User: How can a small helical binder grip a surface where greasy side chains lie among charged groups and exposed backbone? My target is a bacterial CENP-V/GFA domain-containing protein, and the binder has 79 residues.

Target sequence: MTLKGSCACGEVSYQITDPLKLVGNCHCSICRKTHGAAYVTWGIIAPGQFRWVTGEDAVVHRESSPGRTRCFCGKCGSPLASAHEGKVGEIVVGTLDDHPGSGPGEHIFVASKAPWHEITDNLPQHPEWPPGFTP

Starting binder: QYSDELITVRQAQYALVNYMYRVMFAPDIDDDKQAYYSKKWNELVDKLSKNGKKISKSKAAKLFKEYDIDADEVLKLIQ

The two are predicted to dock like this:
């Protein structure tokens, strides 16, 4: 089963194989500023699930830390994905055109949550990384 | 070898993600090997989810081994 996603202007599109299994809301300040949002819903994918479909040459790759890049449309600025050593490992769920298969399972980096935003769901909240993930 | 200590399924899934970032996203990994593990990863994440909210370390290790995942490497990431 293939899910499709795209940027706001339609120049860039991508697909992933299989529905998302691990989805979370990140409240860290980098995510908030990069996306201009209270938080970002990320979907984690395995290597090889992802491919660009159209407009790959318009994708800008911005290194955010050693070996980690953020991918966005160079025409409209839509953030689309994040990559590790050139391989996409996370997608911005808001850019999916199809239902992801699951919604967010937790909030992470709530220690950096925007002070003007109130979380109103009952999902688990982690101050930083979720348990089991220590980069 | 592994204890009956309970961990959360979500914790096991995130440890697997951490392992994938360290090992399976390596730039020099063989393309066929990467494709194999990418396919098995989704099956393993689903299989972990079928245990409800908790799983023992011994059962998680058994599942990792069934999928050719280095159980020692994954489980040492959980603290």
């Amino acid at each position: 089963m293939t899910l499709k996603g795209s940027c706001a202007c339609g120049e860039v599109s991508y697909q992933i194989t299989d529905p998302l299994k691990l989805v979370g809301n990140c409240h860290c300040s980098i995510c908030r500023k990069t996306h201009g949002a209270a938080y970002v819903t990320w979907g984690i994918i395995a290597p090889g699930q992802f491919r660009w479909v159209t407009g790959e040459d318009a994708v800008v790759h911005r290194e955010s830390s050693p070996g980690r890049t953020r991918c966005f449309c160079g025409k409209c600025g839509s953030p689309l994905a994040s990559a590790h050593e050139g391989k996409v490992g996370e997608i911005v769920v808001g850019t999916l055109d199809d239902h992801p298969g699951s919604g967010p399972g937790e909030h992470i980096f709530v220690a950096s949550k925007a002070p003007w935003h109130e979380i109103t769901d009952n999902l688990p909240q982690h101050p930083e990384w979720p348990p089991g993930f220590t980069p | 070898q592994y204890s009956d200590e309970l961990i959360t399924v979500r914790q096991a899934q995130y440890a697997l993600v951490n392992y994938m970032y360290r090992v399976m996203f390596a730039p020099d990994i063989d393309d066929d090997k990467q494709a194999y593990y990418s396919k098995k990863w989704n099956e393993l994440v689903d299989k972990l989810s079928k245990n409800g909210k908790k799983i023992s370390k011994s059962k998680a290790a058994k599942l990792f081994k069934e999928y050719d995942i280095d159980a020692d490497e994954v489980l040492k990431l959980i603290q």

Expert: It has to cover the nonpolar patches while giving partners to the polar groups it buries. All structures and binding outcomes here are computational estimates, and none has been measured. Every mutation is in the binder, and each mutant is built on and compared with the running best, initially your starting sequence.

User: What happens with glutamine 34 to glutamate, tryptophan 41 to lysine and tyrosine 67 to glutamate?

Expert: This mutant is a far poorer predicted binder. Originally, Gln34 and Trp41 in helix 2 touch the target's Pro47 and Lys87, and its Leu22 and Ala46, respectively, while Tyr67 in helix 3 has no lasting contact. The mutant cannot be placed reliably, so its contacts are unknown.

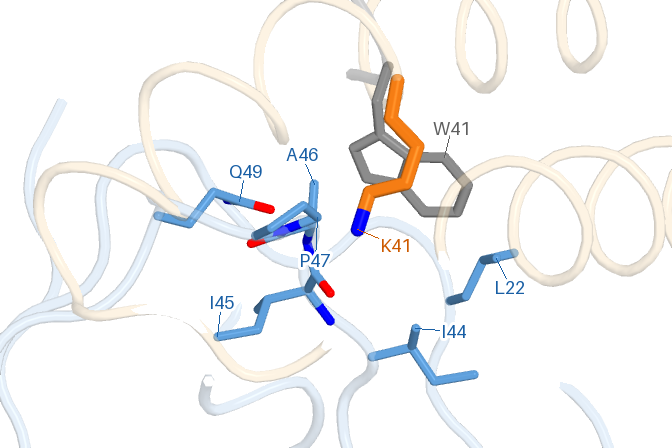
Tryptophan 41 to lysine, overlaid on the earlier pose near target Leu22 and Ala46, with the old side chain gray, the new one orange and target residues blue. Here and below, any dashes link polar atoms that lie close in one sampled model; the text follows the consensus of the predictions, so the two can differ.

User: And tryptophan 41 to leucine with valine 45 to aspartate?

Expert: The pair is predicted to impair binding. Trp41 and Val45 together cover the target's Lys21, Leu22 and Ala46, and neither replacement keeps a steady contact. Helix 2 probably needs nonpolar bulk here.

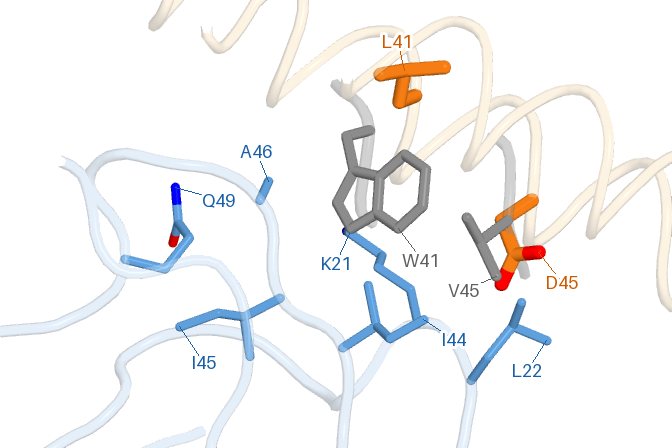
Tryptophan 41 to leucine and valine 45 to aspartate, near target Lys21, Leu22 and Ala46.

User: What about arginine 10 to lysine with phenylalanine 25 to methionine?

Expert: That scores far below the start. In helix 1, Arg10 bonds to the target's Val23 backbone and pairs with its Glu106, while Phe25 rests against target Pro47, His84 and Lys87 through Gly89. The mutations keep charge and greasiness, so shape may matter, but there is no dependable pose to confirm it.

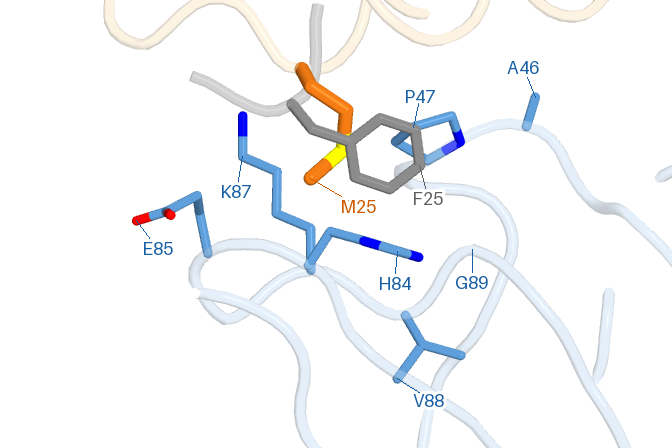
Phenylalanine 25 to methionine, near target Pro47, His84 and Lys87.

User: Suppose we take just glutamine 34 to glutamate and tryptophan 41 to lysine?

Expert: They are expected to hurt. Glu34 forms a salt bridge with target Lys87, and Lys41 reaches target Ile45, Ala46 and Gln49, apparently without making up for the aromatic ring. The drop is larger when tyrosine 67 to glutamate is included, so Tyr67 may support the binder's fold.

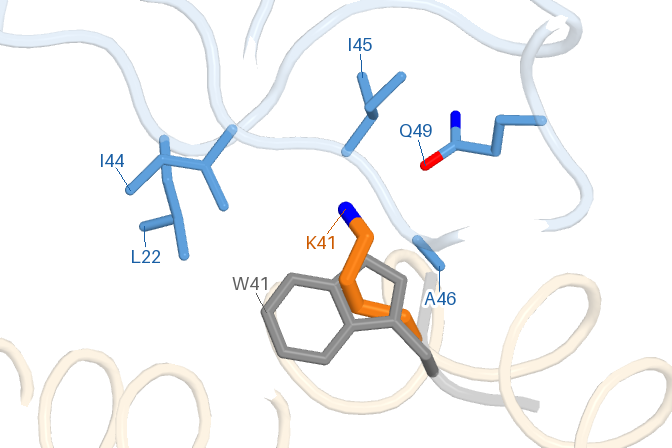
Tryptophan 41 to lysine, near target Ile45, Ala46 and Gln49.

User: How does glutamine 13 to arginine fare?

Expert: It is predicted to diminish binding sharply. Gln13 in helix 1 lies against target Leu22, and the mutant has no trustworthy pose. A longer, positive side chain may sit badly near the target's Lys21.

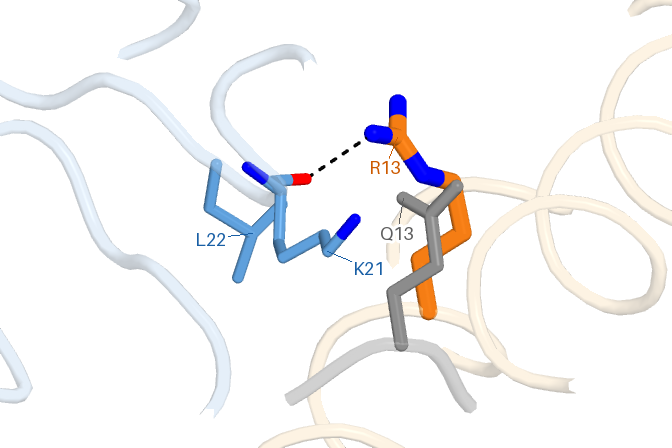
Glutamine 13 to arginine, beside target Lys21 and Leu22.

User: And phenylalanine 25 to serine?

Expert: This is a poorer predicted binder. Serine only grazes the target's His84, Glu85 and Lys87, and is probably too small to fill the space the ring occupies.

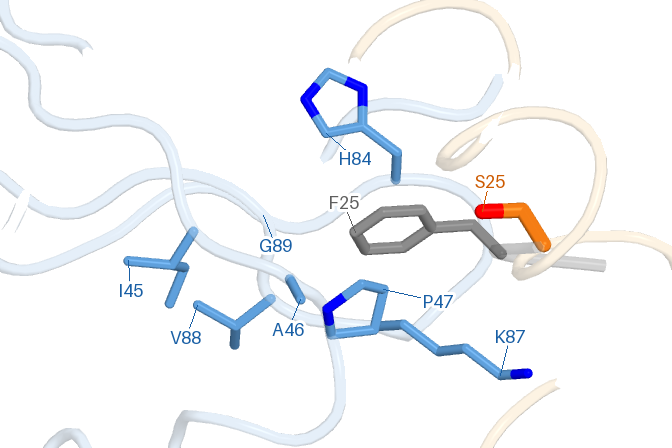
Phenylalanine 25 to serine, near target Pro47, His84 and Lys87.

User: What about phenylalanine 25 to glutamine?

Expert: It also scores below the start. Glutamine hydrogen-bonds to the target's His84 backbone but gives up target Pro47 and Lys87 through Gly89. One polar bond seems a poor exchange for broad packing.

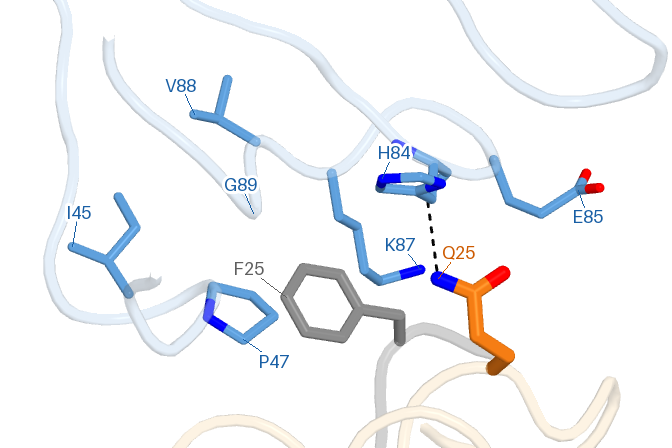
Phenylalanine 25 to glutamine, near target His84 and Glu85.

User: And phenylalanine 25 to aspartate with serine 38 to arginine?

Expert: Together they are predicted to impair binding severely. In helix 2, Arg38 goes well beyond serine's light touch, pairing with target Asp18 and bonding to the target's Pro47 backbone. Asp25, however, hardly reaches the target. Losing the ring is a likely cause, though the arginine's effect is not isolated.

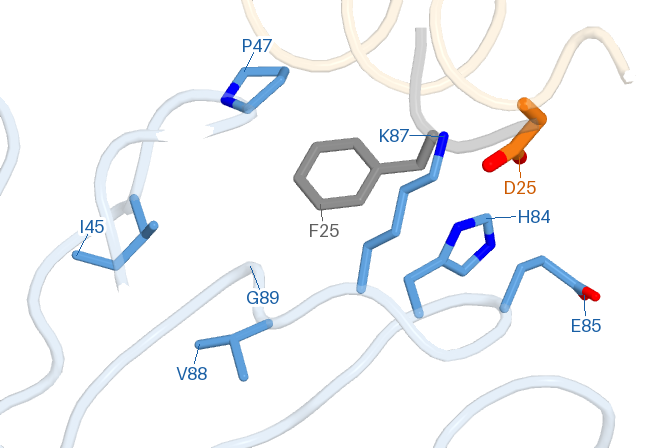
Phenylalanine 25 to aspartate, near target Glu85 and Lys87.

User: What comes of asparagine 18 to methionine with asparagine 42 to tyrosine?

Expert: The mutant scores below the start. Met18 in helix 1 and Tyr42 in helix 2 both touch more of the target, but position 18 loses its hydrogen bond to the target's Thr134 backbone, and Trp41 leaves target Leu22. The added packing apparently fails to compensate.

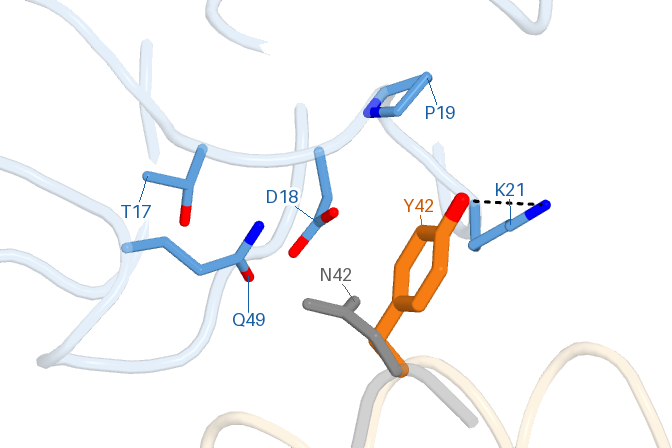
Asparagine 42 to tyrosine, near target Asp18, Pro19 and Lys21.

User: How about asparagine 18 to arginine, tyrosine 21 to phenylalanine and aspartate 46 to glutamate?

Expert: These are expected to hurt a great deal. Arg18 keeps the bond to target Thr134, but Phe21 in helix 1 lacks the hydroxyl that bonds to target Glu90, and Glu46 in helix 2 loses the salt bridge to target Lys21. Either lost polar link could contribute.

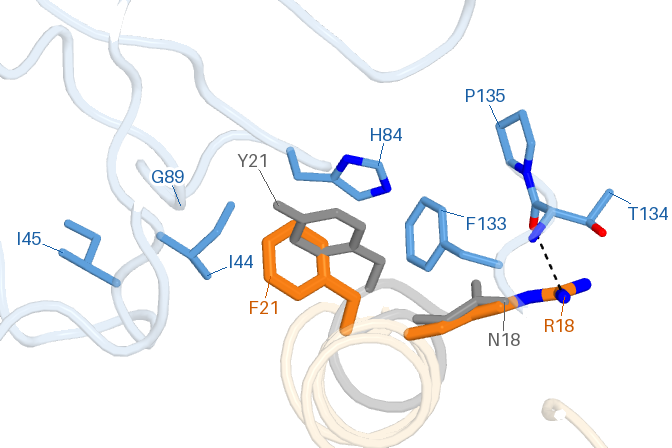
Tyrosine 21 to phenylalanine and asparagine 18 to arginine, near target His84, Phe133 and Thr134.

User: And asparagine 18 to serine with tyrosine 21 to arginine?

Expert: This is a better predicted binder and becomes the running best. Ser18 preserves the bond to the target's Thr134 backbone. Arg21 turns tyrosine's hydrogen bond with target Glu90 into a salt bridge, and also bonds to the target's His84 and Gly89 backbone. A positive group with several hydrogen-bond donors plausibly suits this spot, although the two mutations share the credit.

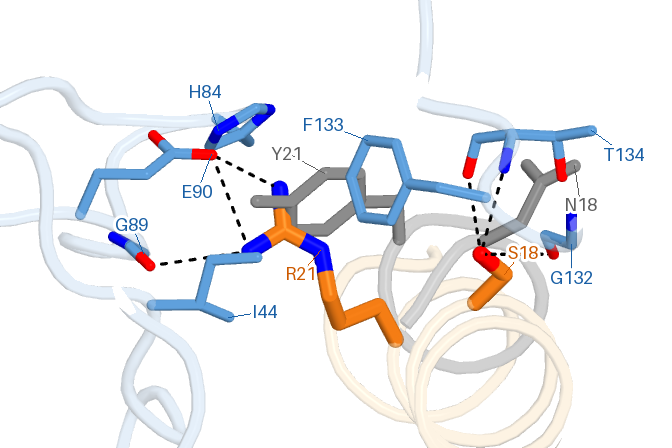
Tyrosine 21 to arginine and asparagine 18 to serine, near target His84, Glu90 and Thr134.

User: What does glutamine 34 to glutamate do alone?

Expert: Predicted binding is essentially unchanged, so Gln34 stays. A glancing contact with target Lys87 becomes a salt bridge, whose benefit may be offset by the cost of stripping water from both charges.

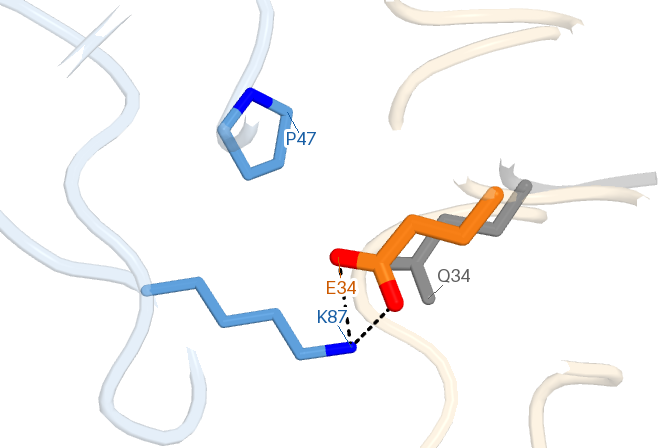
Glutamine 34 to glutamate, near target Pro47 and Lys87.

User: And serine 18 to threonine with serine 38 to alanine?

Expert: They score below the running best. Thr18 adds a bond to the target's Gly132 backbone, though binder Ala15 stops packing there. Like serine, Ala38 only brushes target Ala46 and Gly48. These contacts do not clearly explain the decline.

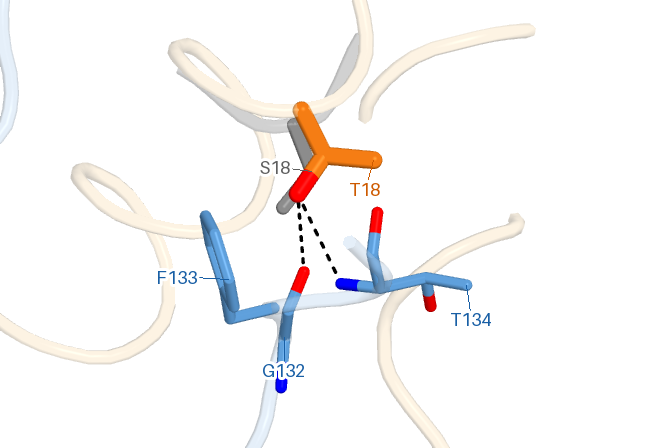
Serine 18 to threonine, near target Gly132 and Thr134.

User: What about serine 38 to threonine?

Expert: It is predicted to improve binding and joins the running best. Threonine settles against the target's Ala46 and Gly48, which serine scarcely reaches. Its extra methyl group probably fills a small gap while the hydroxyl is retained.

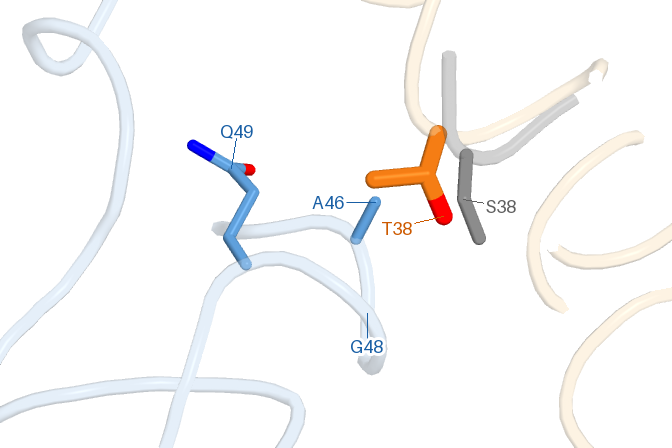
Serine 38 to threonine, near target Ala46 and Gly48.

User: And lysine 47 to leucine?

Expert: That is expected to hurt. Neither side chain at this helix 2 position holds a target contact, but Asn42 loses target Pro19 and Lys21, and Arg21 loses target Ile44. The effect is presumably indirect.

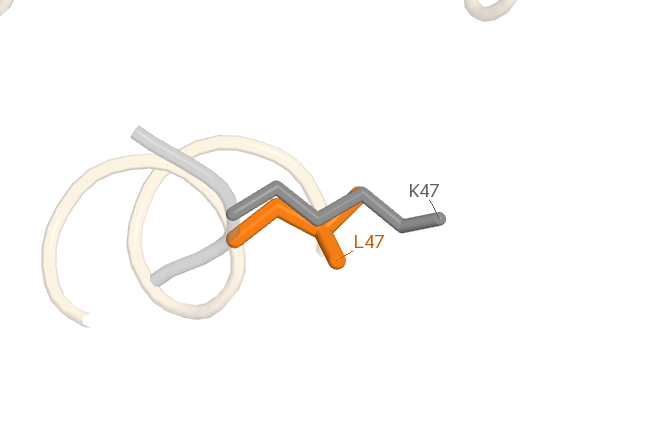
Lysine 47 to leucine, with no target residue close enough to show.

User: How do arginine 10 to isoleucine, glutamine 13 to arginine and alanine 15 to phenylalanine fare?

Expert: They score far below the running best. Ile10 still touches target Glu106 but cannot make arginine's salt bridge or its bonds to the target's Lys21 and Val23 backbone. Arg13 picks up the Lys21 bond, while Phe15 gains packing but loses the backbone bond to target Gly132. Helix 1 probably misses those polar anchors, and the Arg13 mutation is already unfavorable alone in the starting design.

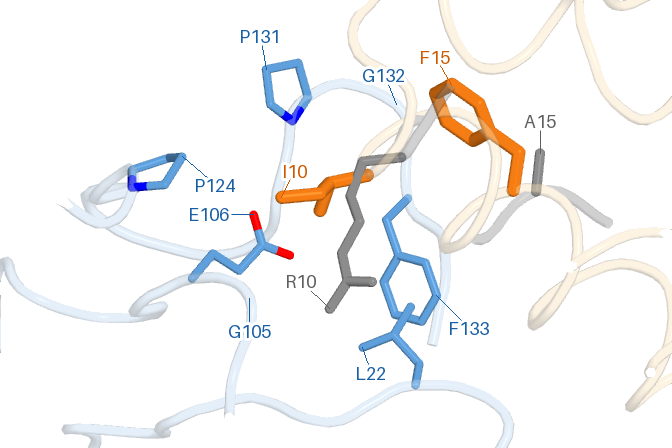
Arginine 10 to isoleucine and alanine 15 to phenylalanine, near target Glu106 and Gly132.

User: What about arginine 21 to methionine, methionine 24 to leucine and tryptophan 41 to glutamine?

Expert: This is a much poorer predicted binder. Met21 lies against target His84 and Phe133 without the Glu90 salt bridge. Leu24 in helix 1 keeps target Pro47 but loses Ala46, and Gln41 largely gives up tryptophan's hold on target Ile44 through Ala46. Lost charge pairing and lost packing may both matter.

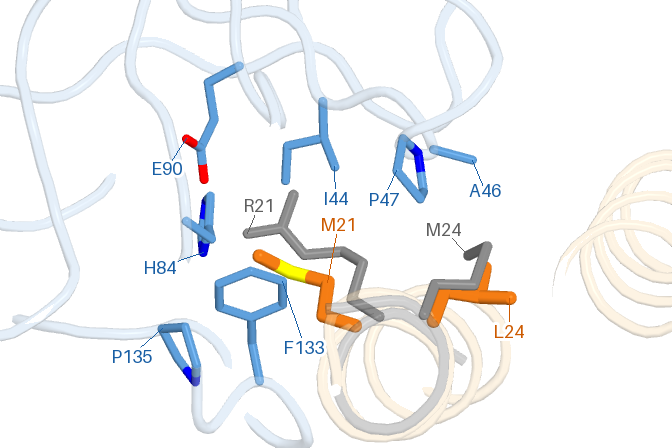
Arginine 21 to methionine and methionine 24 to leucine, near target Pro47, His84 and Glu90.

User: And valine 45 to leucine, lysine 50 to glutamate and leucine 77 to phenylalanine?

Expert: These are predicted to boost binding, and all three are kept. Leu45 spans the target's Lys21 and Leu22, where valine in the running best reaches only Lys21. Phe77 in helix 4 firms up a faint contact with target Thr134, while position 50 in helix 2 has no steady contact either way. Fuller nonpolar packing is a plausible reason, but no single mutation is isolated.

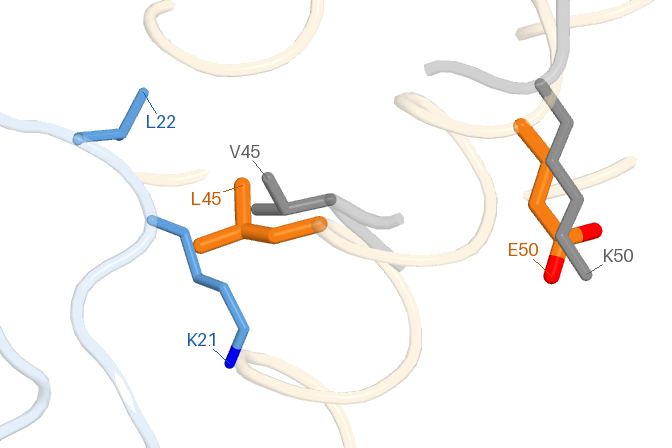
Valine 45 to leucine and lysine 50 to glutamate, with target Lys21 and Leu22.

User: What does alanine 26 to glutamate do?

Expert: It scores about level with the running best and is not kept. Ala26, in a loop, bonds through its backbone to target Lys87, whereas glutamate only skims that lysine and forms no salt bridge.

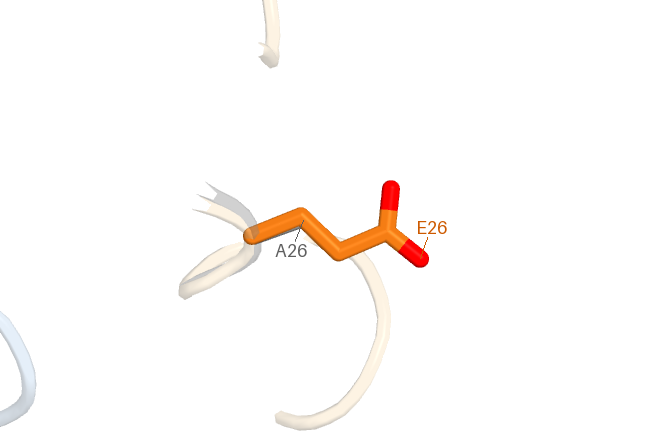
Alanine 26 to glutamate, with no target residue close enough to show.

User: Which design is best overall?

Expert: It combines asparagine 18 to serine, tyrosine 21 to arginine, serine 38 to threonine, valine 45 to leucine, lysine 50 to glutamate and leucine 77 to phenylalanine. It is a far better predicted binder than the start, with a confidently modelled interface.

Its sequence: QYSDELITVRQAQYALVSYMRRVMFAPDIDDDKQAYYTKKWNELLDKLSENGKKISKSKAAKLFKEYDIDADEVLKFIQ

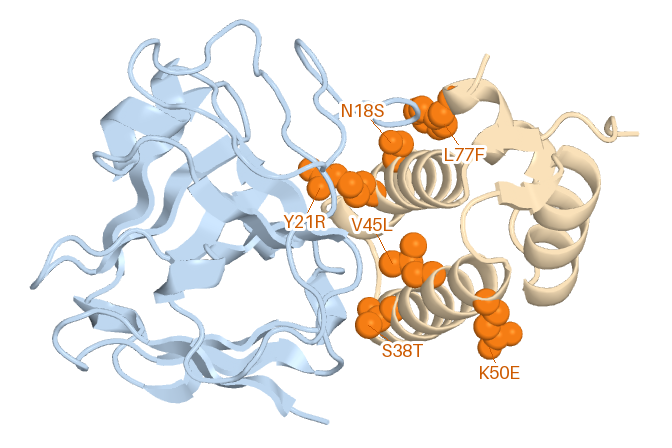
The whole final complex, with the target pale blue, the binder pale orange and side chains that differ from the start as orange spheres.

User: So what does this target want from a binder?

Expert: The predictions favor polar anchors along helix 1: Arg10 for the target's Glu106 and nearby backbone, Arg21 for its Glu90 and His84, and a small hydrogen-bonding Ser18 for its Gly132 and Thr134 backbone. Binder Tyr14 and Val17 cover target Leu22 and Phe133, though neither is varied here.

They also favor close packing, with aromatic Phe25 against target Pro47 and His84, Trp41 across target Ile44 through Ala46, Thr38 beside target Gly48, and probably Leu45 over target Leu22.

They disfavor polar replacements at binder position 25, arginine at 13 and leucine at 47, as well as combinations that remove Arg10, Trp41 or the partner for target Glu90. An extra salt bridge or hydrogen bond does not by itself improve predicted binding, especially when it comes at the expense of an aromatic ring.